Side-chain replacements in a minibinder against an HD phosphohydrolase

The target is a metal dependent phosphohydrolase (HD region) from Hyphomicrobiales, possibly a single domain of it.

Target sequence: MTMTLGKAIALAAAAHRDETDSKSGEAYMLHVMRVVLAVRGGKERIVAALHDVVEHVEGWSFERLASEGCDAETVAAVDALTRRDGEAYLDFAKRAAANALARPVKIADLRDNLAAVLEHEPEETREEKARKYREALSLIGAAED

Starting binder sequence: MSRRERRRERFVRIVEAALEFMYESGLLDEREYRKAKRLNRKVARRPGVTEDALVDFMVAAAELFEPDNPEYDRRLEEFFRRMLRLARRR

The two are predicted to dock like this:
């Protein structure tokens, strides 16, 4: 069976069902949907829907993505968006941005996380936490104007 | 009205706006639309209505994406953006 956007969103919603976004306190799936809507292509949206299931959820693997109908390009993009043990945060951002399908998803993800920090983070720690996302965006050539 | 009651009423209005958009866009017929509105009002009166119900509704609506119809998908995309904006208001 070929992965569809509707299936990808349903699988992600099930995988993240009890997960809370630590920055906003809202359901993690709302972050996922904002990332989906920030990208425009059909494959980019499938990648966006699934971008954190392997990183966050036991029982998800790159093999499972393939068995659920993701093609090799989609699996590779989700892999590029999955941080590896011991990988420095900026090295991760560069690796994700180097994958053509993953790049727009990584940019959308960084922007959504930055917006959440600016809206919800206490003033005392807001700039410190925002700096990490701004630095990553700048490094990959997507800094805001 | 209590804080919990205000939150329930907000989610009822969000889902009603979603149903109205689907009806105006031809995604629901009038019978389906009226039935869904009544059910939404009944569900919202129960304790524990949460963001989970909004997420479940968005999952169901996501099945309606049709890659062969860009104008239709653009309208559905606009609907999701509107719902997500409304969900951020507390």

Every structure and every effect on binding here is computed from a model of the interface, not measured.

The first design makes the replacement L39Y in the binder's second helix, where the leucine has no lasting contact with the target. Following L39Y, the complex is predicted to be less stable. The variant cannot be placed reliably on the target, and the contacts offer no reason why. The starting binder remains the parent, the best design so far.

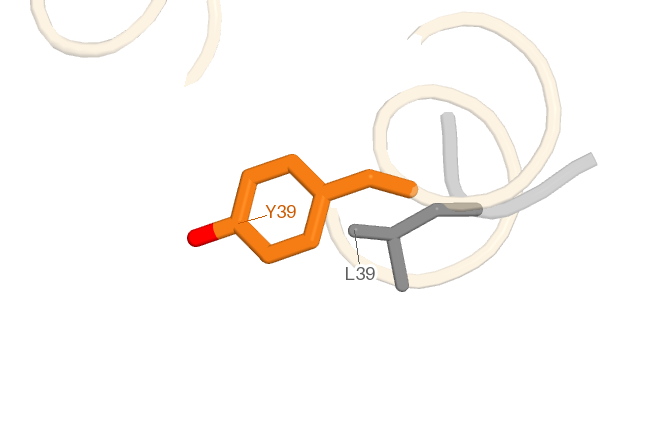
L39Y laid onto the parent's pose, with the old side chain gray, the new one orange, and no target residue (blue in close-ups) near enough to draw. Each close-up shows one of several predicted models, with close polar atoms joined by dashes; the text goes by what most predictions agree on, which may be fewer bonds.

D56E in helix 3 and E77Y in helix 4 change two binder acids that form salt bridges with target R17 and R45, respectively. Predicted binding under this pair is impaired. No dependable pose emerges, and either the longer acid or the bulky ring could be responsible.

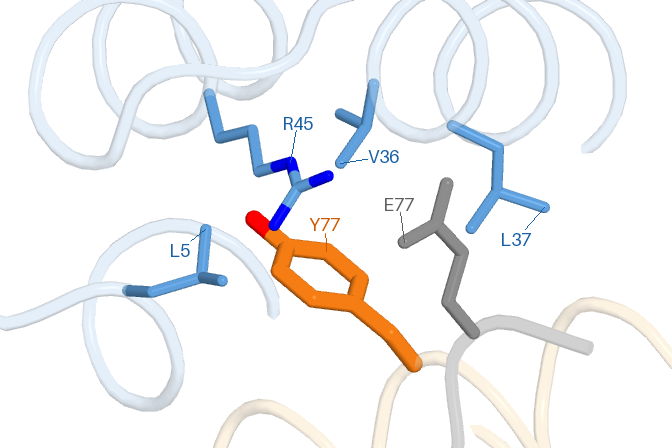
E77Y with target L5, V36, L37 and R45.

D56Q and E77Q turn the same two arginine partners into neutral amides. Modelled binding worsens, and the binder's placement is uncertain. Glutamine may give up the charge attraction while adding little in return, though the two positions cannot be judged separately.

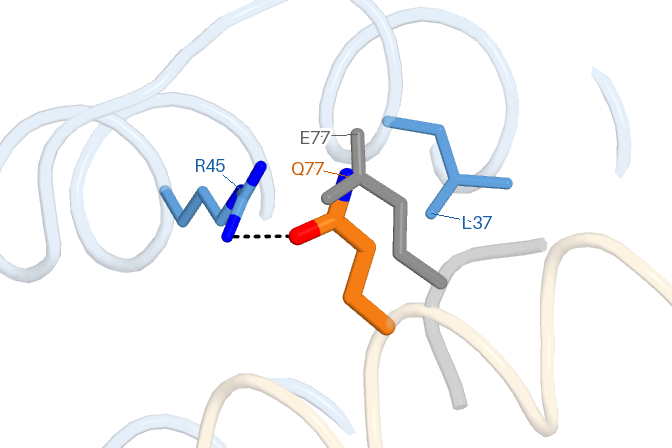
E77Q with target L37 and R45.

Next come L84K and R90N. Binder L84, in helix 4, rests against target L30, M33 and R34, while the terminal R90 grazes target S24 and E26. The variant is predicted to be a worse binder than the parent and has no clear pose. A lysine would plausibly be unwelcome between hydrophobic side chains and an arginine, but R90N may contribute.

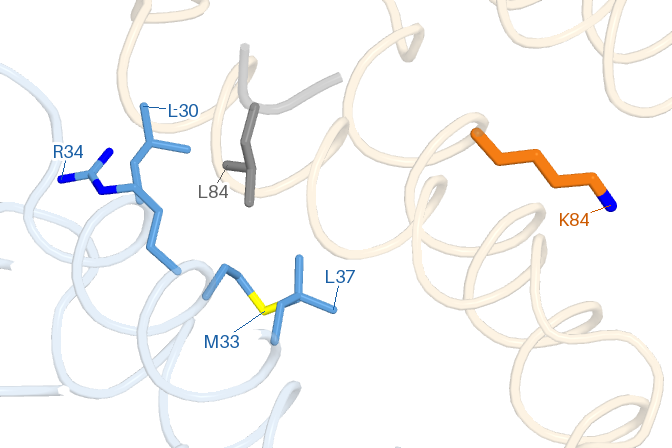
L84K laid onto the parent's pose, with target L30, M33, R34 and L37.

V59A shortens a helix 3 residue touching target A10, and F80M removes a helix 4 ring lying on target M33 and L37. Against the parent, the pair is predicted to make a poorer binder. The new contacts are unresolved, but thinner hydrophobic packing is a likely cause.

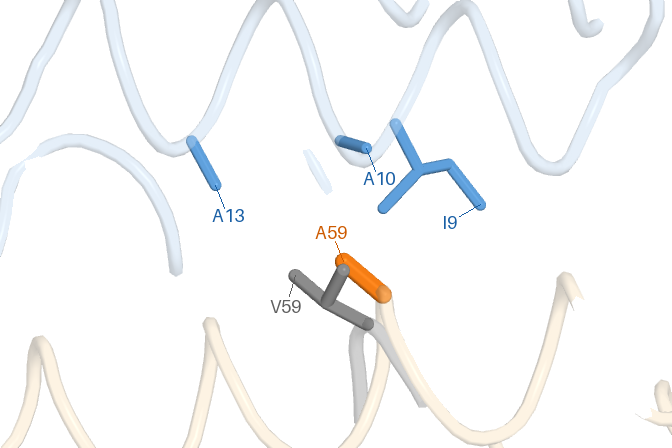
V59A with target I9, A10 and A13.

Y23R changes a helix 1 residue with no regular target partner, and A62I enlarges a helix 3 alanine that meets target I9. Following both, the modelled complex is more stable, and this design becomes the parent. R23 stays out of contact, while I62 reaches target G6 as well as I9. The larger hydrophobic side chain probably fills the space better, although this design does not isolate it. Elsewhere, binder F65 leaves target L5, and binder R81 loses a hydrogen bond to the backbone of target L37 but escapes the like charge of R45.

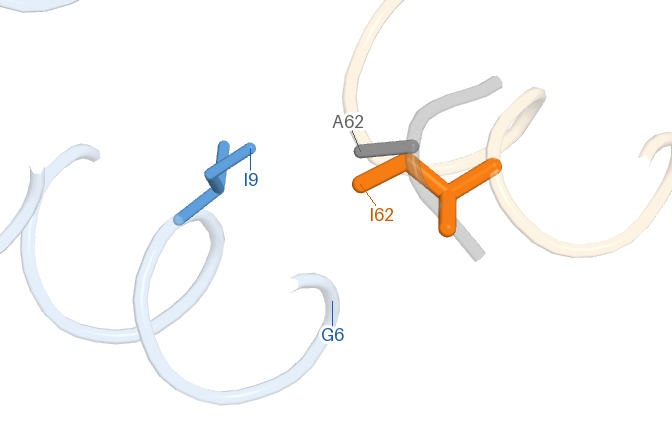
A62I with target G6 and I9.

E63S replaces a helix 3 glutamate that makes no consistent contact with the target. Predicted binding is severely impaired, and no reliable pose remains. The contacts do not explain so large a loss.

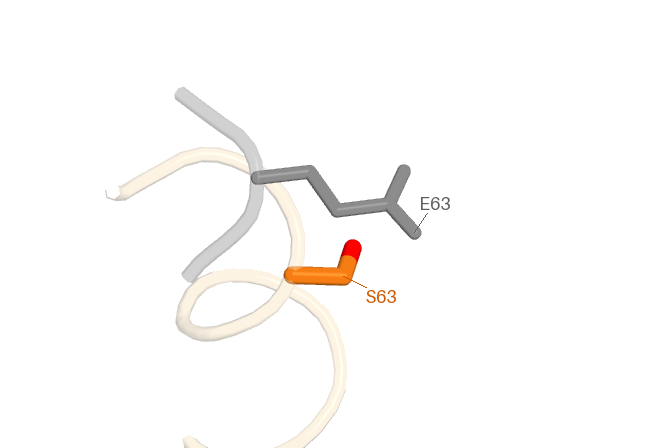
E63S, with no target residue close enough to draw.

E77D shortens the binder acid that pairs with target R45 by one carbon. Computed binding worsens sharply, leaving the pose undetermined. Aspartate keeps the charge with less reach, so it may be left poorly paired beside a partly hydrophobic surface.

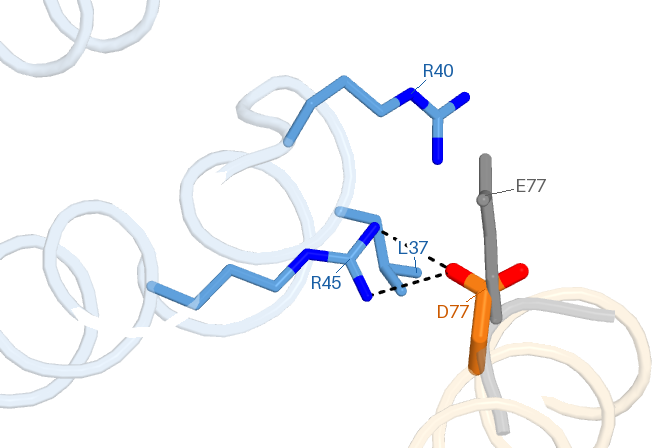
E77D with target L37, R40 and R45.

E77L swaps that same partner of target R45 for a hydrophobic side chain. In the prediction, the variant looks like a better binder than the parent, and it is carried forward. The pose shifts, and L77 settles against target L5, L37 and R45. Binder I62 also gains target A10, and binder R81 gains target L37. This patch apparently rewards nonpolar packing more than the salt bridge, and even an arginine offers a hydrocarbon stem to lean on.

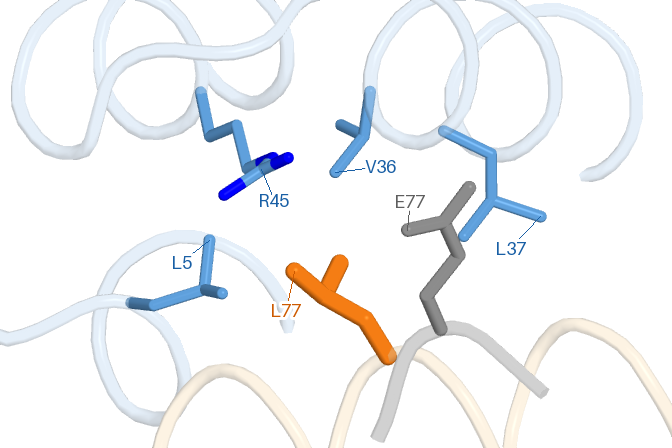
E77L with target L5, V36, L37 and R45.

D52S changes a helix 3 acid that brushes target R17 and A27, and M83I changes a helix 4 residue with no stable contact. The pair is predicted to make a better binder, which becomes the new parent. S52 has no persistent partner, and I83 only skims target L30. The pose moves again: binder R10 forms a salt bridge with target E26, and binder E51 lies against E26 and hydrogen bonds to the backbone of target A27. Binder I62 and L76 lose target G6 and L5, respectively. The benefit may come from this repositioning, and neither replacement can take sole credit.

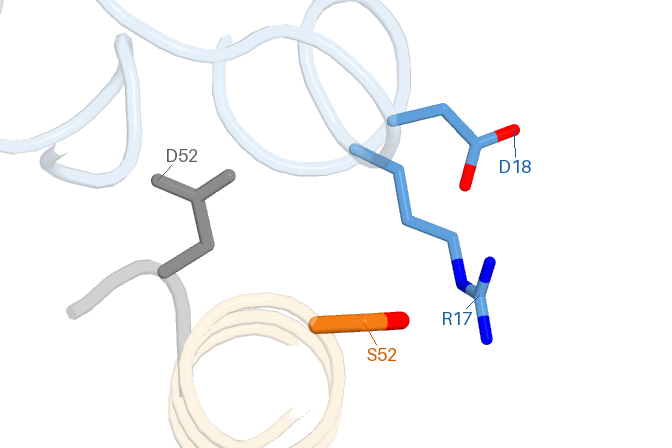
D52S with target R17 and D18, the old binder laid onto the new pose.

I62A restores the original alanine where the binder's isoleucine touches target I9 and A10. Following I62A, the complex is predicted to be far less stable. A62 keeps only I9, and the bridge from binder R10 to target E26 disappears. Helix 3 trades several contacts, with binder V59 taking up target A10, but this seems not to compensate. The single replacement supports the idea that bulk at position 62 helps seat the helix.

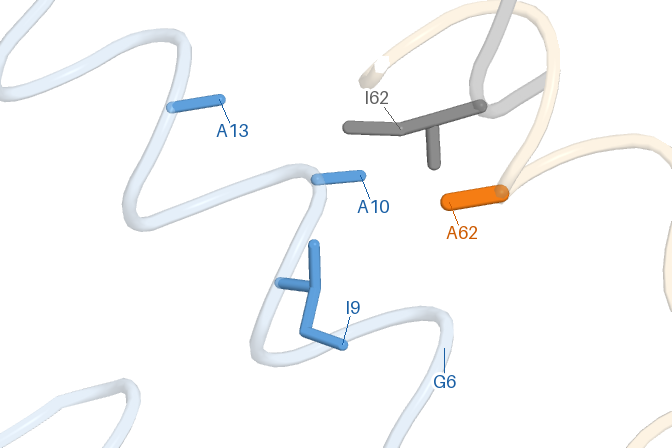
I62A with target G6, I9, A10 and A13.

E66A alters a binder loop residue that does not itself engage the target. Modelled binding is greatly impaired. A66 makes no steady contact either, but neighbouring P67 loses its backbone hydrogen bond with target K7. Binder R10 and M58 also let go of target E26 and M29. The glutamate may help hold the loop in a shape that fits the target.

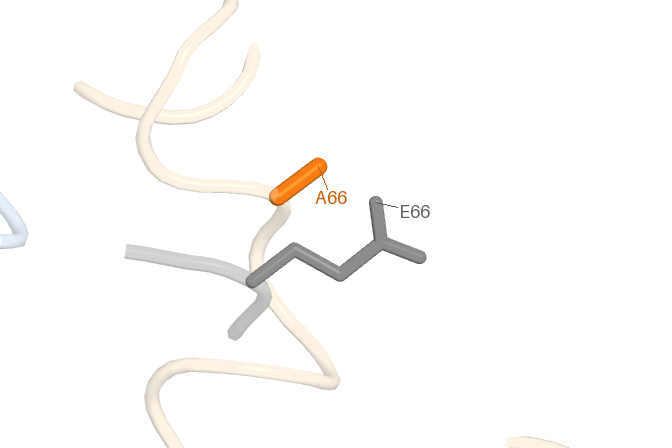
E66A, with no target residue within drawing range.

I62A now appears with P67D. Binder I62 covers target I9 and A10, while P67 in the loop sits on target G6 and makes backbone hydrogen bonds with T4 and K7. Predicted binding worsens greatly, with no trustworthy pose. Losing proline could loosen the loop, but I62A alone is already very costly, so the share due to P67D is unknown.

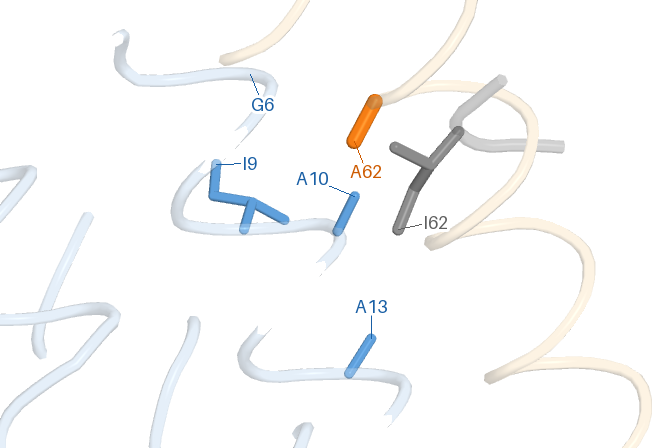
I62A in the paired design, with target G6, I9, A10 and A13.

R10M replaces the helix 1 arginine that bridges to target E26, and E63D shortens an acid that now lightly touches target A10. The modelled variant looks like a worse binder than the parent. Neither new residue holds a contact. Binder V55 moves from target R17 to M29 and L30, which binder M58 gives up, and binder I62 regains target G6. The missing salt bridge is a plausible cause, but position 63 is also sensitive, as E63S shows.

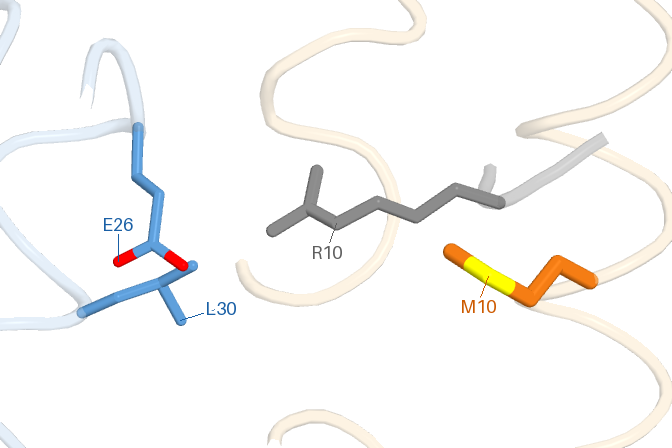
R10M with target E26 and L30.

R7T changes a helix 1 arginine that only just reaches target G25. Against the parent, it is predicted to leave a much poorer binder. T7 has no regular partner. Helix 3 gains contacts with target A13 and R17, but binder I62 loses target A10, and binder P67 loses target T4 and G6. The damage seems indirect, perhaps arising from a change in how the binder sits.

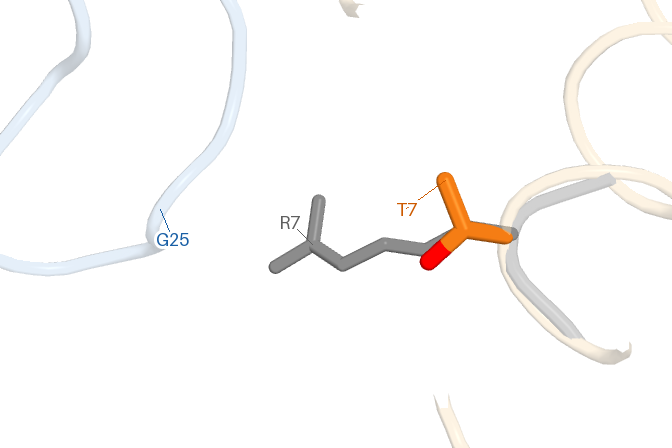
R7T with target G25.

A17K changes a binder alanine in helix 1 with no lasting target contact, and F80M replaces the ring that now rests on target I9 and M33. Following these replacements, the computed complex is less stable. K17 finds no partner, while M80 touches target I9, M33, V36 and L37 in a shifted pose. Binder V55 and I62 gain contacts too, but binder R10 loses its salt bridge, binder M58 leaves target M29 and L30, and binder R46 approaches the like charge of target R17. Those costs probably outweigh the added packing, whichever replacement causes them.

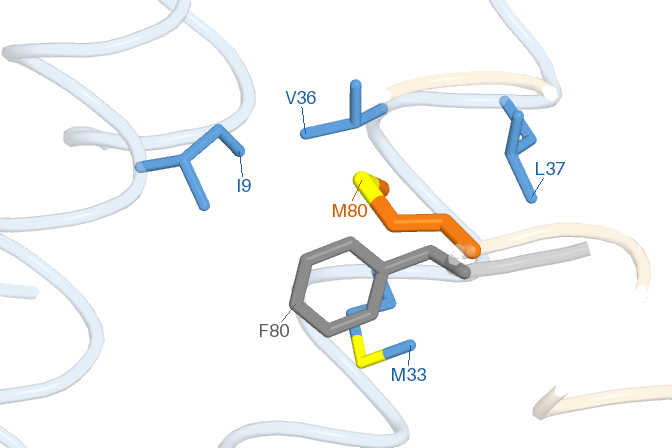
F80M with target I9, M33, V36 and L37.

The best design overall carries Y23R, D52S, A62I, E77L and M83I. It is predicted to bind far better than the starting binder, and its interface is modelled with confidence.

Final binder sequence: MSRRERRRERFVRIVEAALEFMRESGLLDEREYRKAKRLNRKVARRPGVTESALVDFMVAAIELFEPDNPEYDRRLLEFFRRILRLARRR

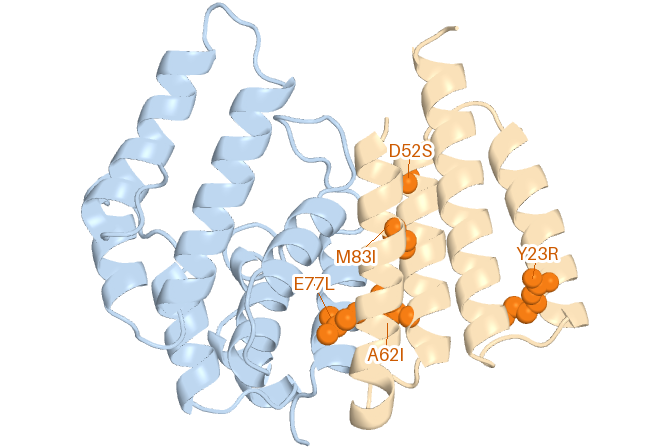
The final complex, with the target pale blue, the binder pale orange and the side chains that differ from the start as orange spheres.

For this target, the predictions favor a hydrophobic face on binder helices 3 and 4. The clearest preferences are a bulky isoleucine at 62, against target I9 and A10, and a leucine rather than an acid at 77, against target L5, L37 and R45. Binder M58, V59, L76, F80 and L84 complete the face, covering target I9, A13, M29, L30 and M33. Around it, the favored design pairs binder R10 with target E26 and binder D56 with target R17, while binder E51 and the backbone of P67 supply hydrogen bonds.

The predictions argue against shrinking position 62 and, less directly because the replacements come in pairs, against trimming V59, losing the ring at 80 or charging position 84. They also favor keeping binder R7, L39, E63 and E66, whose replacement weakens modelled binding even though they make little or no contact with the target.